The target is a protein annotated as thymidylate synthase, or possibly one domain of it, from an unclassified Sphingomonas. Its binding site is mostly helical, with a short strand and loop residues alongside.

Target sequence: MLIHRQGEWLSAVIGSQSVMMSTETGNYLSLSRIGSRIWELIAQPISLSALCDRLMQDFDVHPDLCRTEVEAFLQALVKHQAVSLSSAAG

Starting nanobody: QVQLVESGGGLVQAGGSLRLSCAASGFSEFRSAMGWYRQAPGKEREFVAAINFWLISTYYADSVKGRFTISRDNAKNTVYLQMNSLKPEDTAVYYCAVPRAGGDYRSGDADYWGQGTQVTVSS

Structure prediction before any mutation:
């Protein structure tokens, strides 16, 4: 499964949070420190397994929990049209 | 081990306010959400409110929207439920929980539960 950023979004760091704004709609999303790190890591297409490997370098987390929480977050971003998911190309 | 400790429950007259607290320890920062649930005598446990820490957002049952507010103090690893305009129907044991990842907050599936705190609203 490959993770792609989708849509036109501007982001900025405000204190300990990041804010994303859609240039198409003007809508905002607020991201915590971990959410912001994930957004940064998906600047280029990346697999779910590679994303989780990168996060486990920074955070002490069991692989199963990492995958489950990251998947839930990505689905939320898909709902907001900030991310699209595709099958990994063979 | 994850421990969740609720406090702030009590007896209050209708129209009053209470603030519940849930202190979490042993909690991985990689958990993206916490929630409040309640169970009245003779009823099933029901969803009240949840907060997502990663995509900062809040969720409420229809019965409490506009009256209850969930919030978090990251520095103290504590989640709050501010309950205003309380009604007798809000009488219940209130539970703090860590919802199962990827699940529906409304399902009541959770990996960890607190012991509960009693809220009683008299008319």

Numbering runs sequentially along each chain, without an antibody scheme. All structures and outcomes here come from prediction, and none has been measured. Each step edits the template, the best design so far.

Initially, the binder's F30, in CDR1, sits among target I34, L55, F59, V61, C66, E69 and V70. In CDR2, W54 lies against target I34, I38, E69, V70 and F73, and shares a backbone hydrogen bond with target S32.

## Step 1: F53Q+L55T

F53Q+L55T, in CDR2, ranks worse. Glutamine keeps the backbone hydrogen bond to target S32, but the smaller threonine reaches only target F73, losing L29. Binder I56 also loses its backbone bond to target S30.

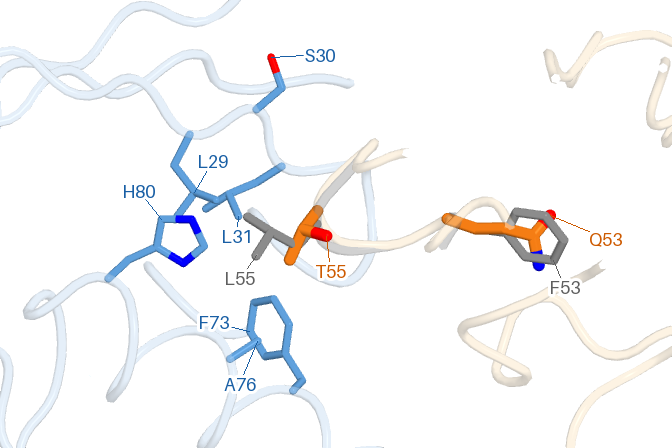
F53Q+L55T near target L29 and F73, with old side chains gray, new ones orange and target residues blue. The close-ups each come from a single predicted structure, whose polar contacts are dashed; the description keeps to bonds found in a majority of the models.

## Step 2: R31V+S32K

With R31V+S32K, the nanobody is expected to be a weaker binder. Valine gives up arginine's contact with target L65. Lysine, despite its complementary charge, only grazes target E69, where serine makes a hydrogen bond.

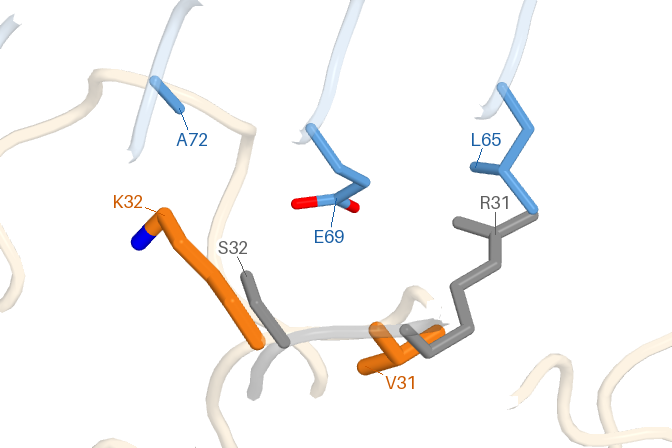
R31V+S32K near target L65 and E69.

## Step 3: E29D+F30Y

E29D+F30Y ranks worse. The shorter aspartate loses the salt bridge to target R33. Tyrosine contacts target D60 but leaves L55, C66, E69 and V70, perhaps because its hydroxyl suits this largely hydrophobic pocket poorly.

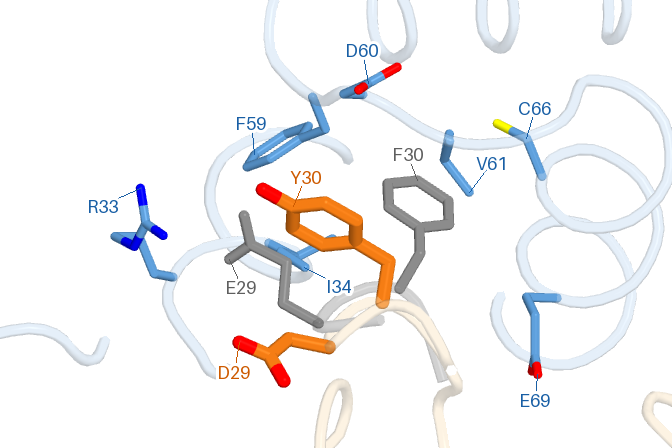
E29D+F30Y with target R33, F59 and D60.

## Step 4: W54T+A101Q

W54T+A101Q ranks far worse. No reliable binding pose emerges, so the new contacts are unknown. Removing tryptophan's broad ring from target I34, I38 and F73 is a plausible cause, though the CDR3 edit may contribute.

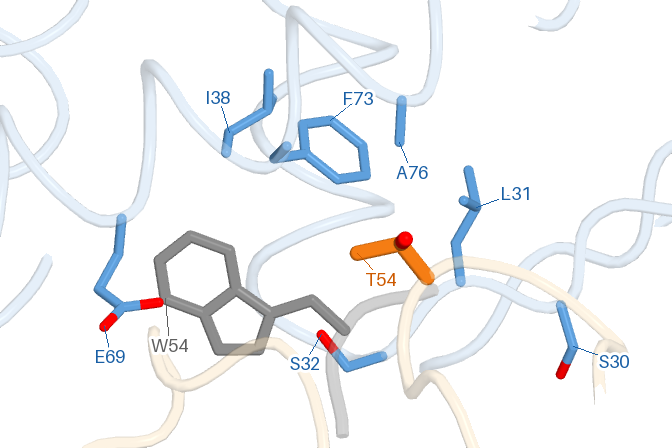
W54T with target I38, E69 and F73.

## Step 5: F53N+L55F

A weaker binder is expected from F53N+L55F. Phenylalanine adds target L31, A76 and L77 to leucine's contacts, and asparagine keeps the bond to target S32. Yet binder I56 again loses its backbone bond to target S30, which may outweigh the extra packing.

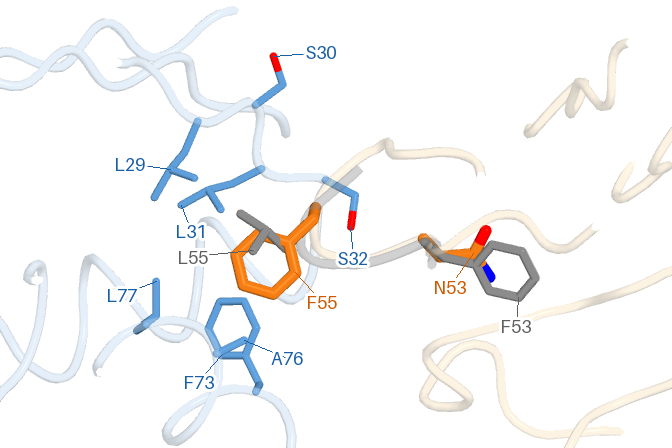
F53N+L55F near target L31, F73 and L77.

## Step 6: F30V+W54T

F30V+W54T ranks far worse, and the complex cannot be modelled with confidence. Both central aromatics become small, branched residues, probably too short to fill the spaces around target I34 and V70.

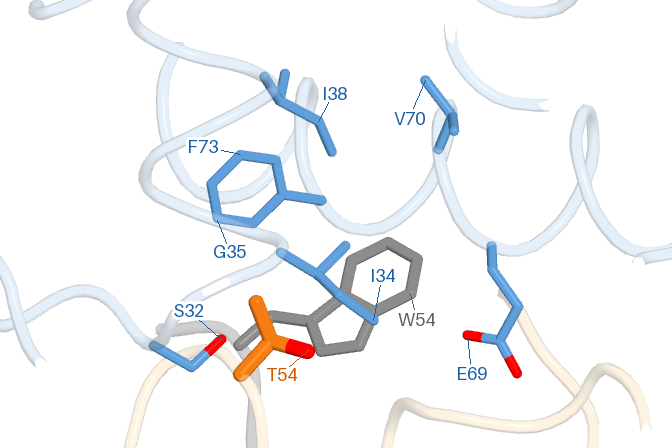
W54T, with the variant laid onto the earlier pose, near target I34, I38 and F73.

## Step 7: S32R+W54N

S32R+W54N is expected to be a much weaker binder. Its placement is uncertain, but the edits remove both the serine that bonds to target E69 and the ring covering target I38 and F73. Polar asparagine is probably a poor substitute there.

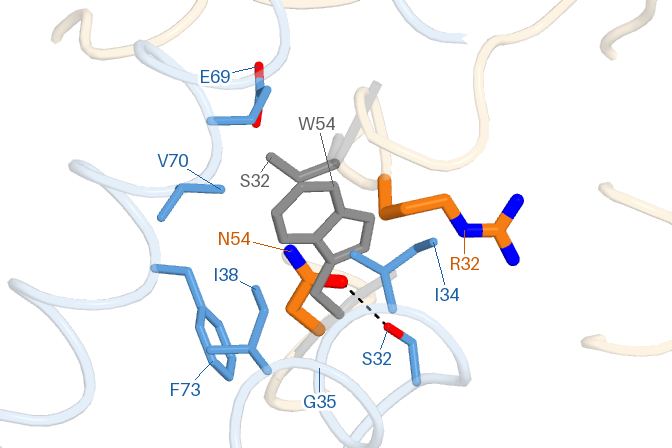
S32R+W54N beside target I38, E69 and F73.

## Step 8: S28P+F30Y

The CDR1 pair S28P+F30Y ranks worse, with no dependable pose to explain why. Binder S28 only brushes target L65, but proline could constrain the loop while tyrosine brings a hydroxyl to the pocket.

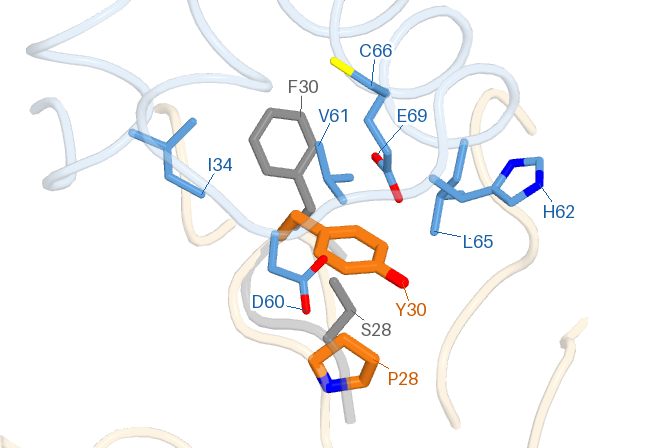
S28P+F30Y near target V61, L65 and C66.

## Step 9: F30Y+F53G

F30Y+F53G ranks far worse, again without a trustworthy pose. Glycine may loosen CDR2 where it bonds to target S32. Tyrosine at binder position 30 keeps appearing in poorer designs, although never alone.

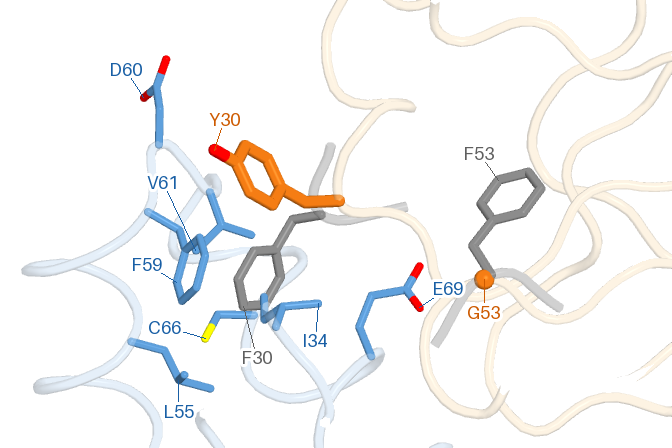
F30Y+F53G with target I34, F59 and V61.

## Step 10: F30W+L55K

Much weaker binding is predicted for F30W+L55K. The pose is unresolved, leaving either edit suspect: tryptophan could crowd the pocket, or lysine could put a charge where leucine meets the hydrophobic target residues L29 and F73.

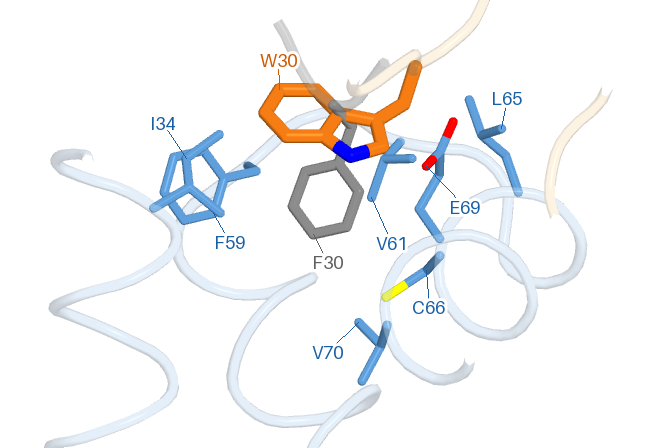
F30W, with the variant laid onto the earlier pose, among target I34, F59 and V61.

## Step 11: W54L+G102N

W54L+G102N ranks worse. Leucine preserves the backbone bond and contacts with target I34 and F73, but loses I38, E69 and V70, suggesting that size matters here. Asparagine finds no steady partner, and neighboring binder A101 loses target T68 and E69.

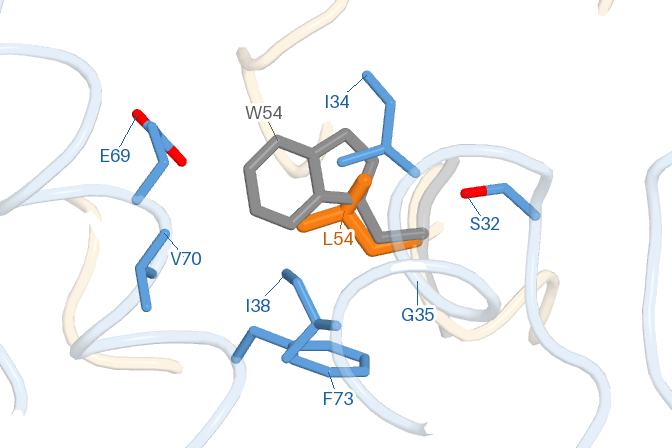
W54L with target I34, I38 and F73.

## Step 12: F30W+A101D

F30W+A101D ranks far better and becomes the template. Tryptophan occupies the same pocket, trading target E69 and V70 for L65. Aspartate meets target Q75 instead of T68 and E69, and binder Y59 gains a hydrogen bond to target H80.

The gain comes despite binder F53 losing its backbone bond and binder D111 approaching the like-charged target E69. Fuller pocket packing may help, though neither edit is isolated. In hindsight, lysine looks the likelier problem in step 10.

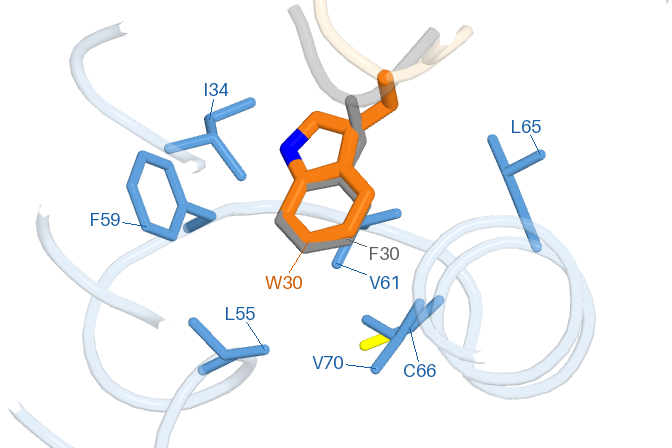
F30W among target I34, L55, F59 and L65.

## Step 13: S57T+G103L

Against this template, S57T+G103L ranks far worse. Threonine, like serine, makes no steady contact, while leucine rests on target A72, which glycine only skims. Losses elsewhere may matter more: binder Y59's bond to target H80 and binder W54's contact with target V70.

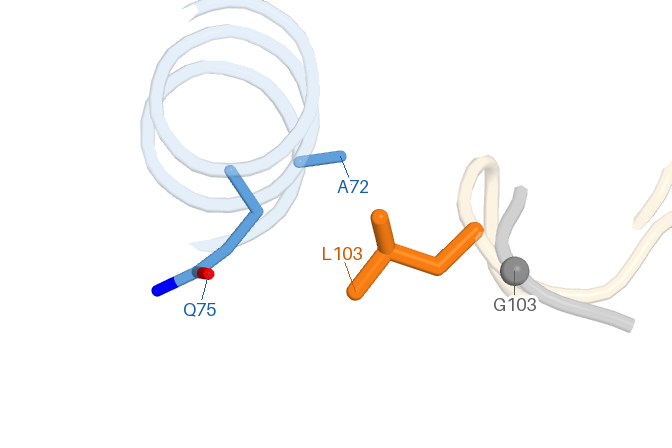
G103L, with the old binder laid onto the new pose, beside target A72 and Q75.

## Step 14: G103L+G108V

G103L+G108V is expected to be a much weaker binder. Leucine reaches target Q75, position 108 still has no steady contact, and binder Y59 again loses target H80. Replacing both glycines may restrict the shape of CDR3.

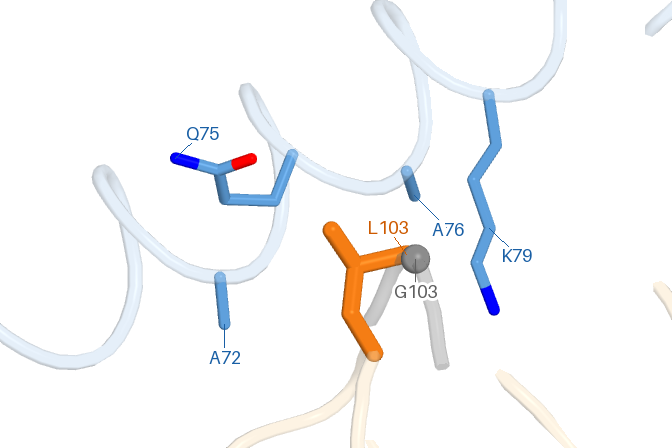
G103L near target A72, Q75 and K79.

## Step 15: S57T+G108V

S57T+G108V also ranks far worse. Neither position holds a steady target contact before or after, so the effect is probably indirect. Binder R31 loses a salt bridge that it makes with target E69 in the template, and binder Y59's hydrogen bond disappears.

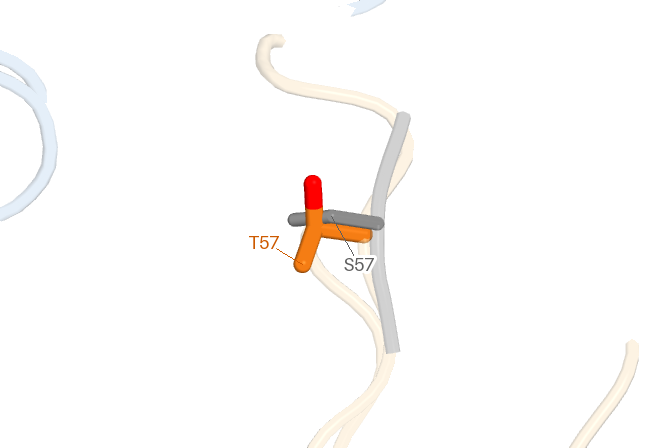
S57T, with no target residue close enough to draw.

## Step 16: F53L+G103L

F53L+G103L ranks better and is carried forward. Binder position 53 remains marginal, while L103 now lies along target E71, A72 and Q75. Binder W54 gains packing with target S32, and binder L55 with target L31, although R31's salt bridge and some I56 contacts go.

G103L also appears in two much poorer designs, so its value seems to depend on the accompanying edit.

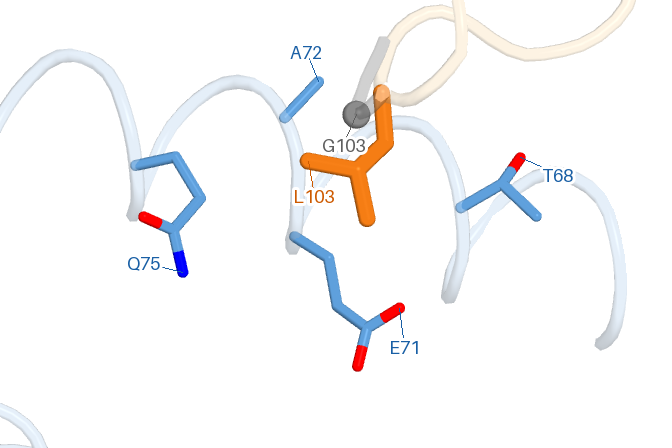
G103L, with the old binder laid onto the new pose, against target E71, A72 and Q75.

## Step 17: W30F+L103G

The double reversion W30F+L103G ranks worse. Phenylalanine swaps target L65 for E69, and glycine retains just a faint touch on target A72. Binder S57 also loses the template's hydrogen bond to target H80. This supports the larger side chains as a pair without separating them.

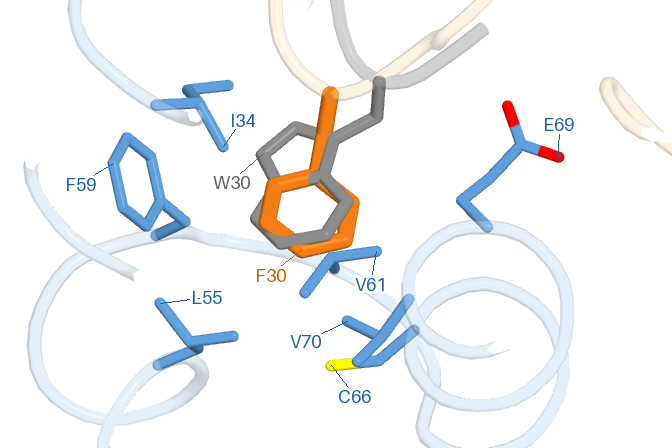
W30F among target I34, F59 and V70.

## Step 18: I56D+S57T

I56D+S57T is expected to be a stronger binder and becomes the template. By now I56 only grazes the target, and aspartate makes no steady contact, so a polar residue may suit this spot. Threonine keeps the hydrogen bond to target H80 and adds packing against A76 and H80, plausibly through its extra methyl group. It has no such contacts in steps 13 and 15, again suggesting that context matters.

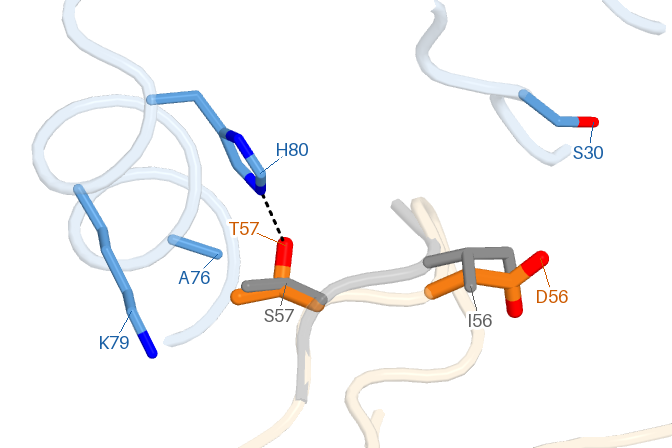
I56D+S57T near target S30, A76 and H80.

## What this target wants

The best design carries F30W+F53L+I56D+S57T+A101D+G103L. It ranks far better than the start, with a confidently predicted interface.

Final sequence: QVQLVESGGGLVQAGGSLRLSCAASGFSEWRSAMGWYRQAPGKEREFVAAINLWLDTTYYADSVKGRFTISRDNAKNTVYLQMNSLKPEDTAVYYCAVPRDGLDYRSGDADYWGQGTQVTVSS

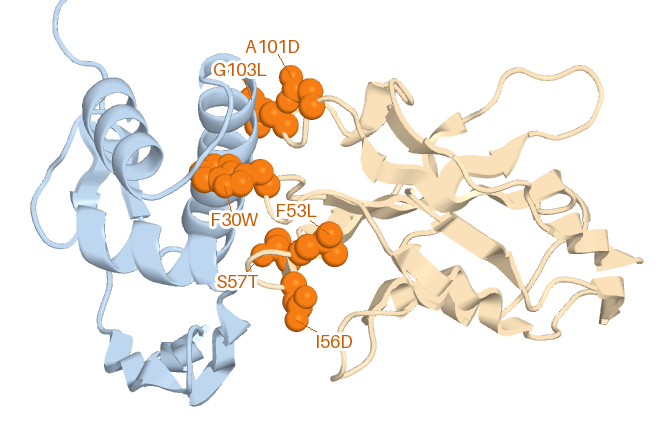
The final complex, with the target pale blue, the binder pale orange and side chains that differ from the start as orange spheres.

The predictions favor two large aromatic anchors on the binder: W30 in the pocket around target I34, L55, F59 and V61, and W54 against target I34, I38 and F73, with its backbone bonded to target S32. Leucines extend the interface along the helix, binder L55 over target F73, A76 and L77, and binder L103 over target E71, A72 and Q75. The favored polar pairings are binder E29 with target R33, binder S32 with target E69, and binder T57 with target H80.

In the binder, the predictions argue against shrinking W54, tyrosine or valine at 30, long basic residues at 32, polar or charged residues at 55, and valine at 108. All these lessons come from paired edits, and T57 and L103 feature in gains only in certain combinations, so each is best judged with its surrounding loops.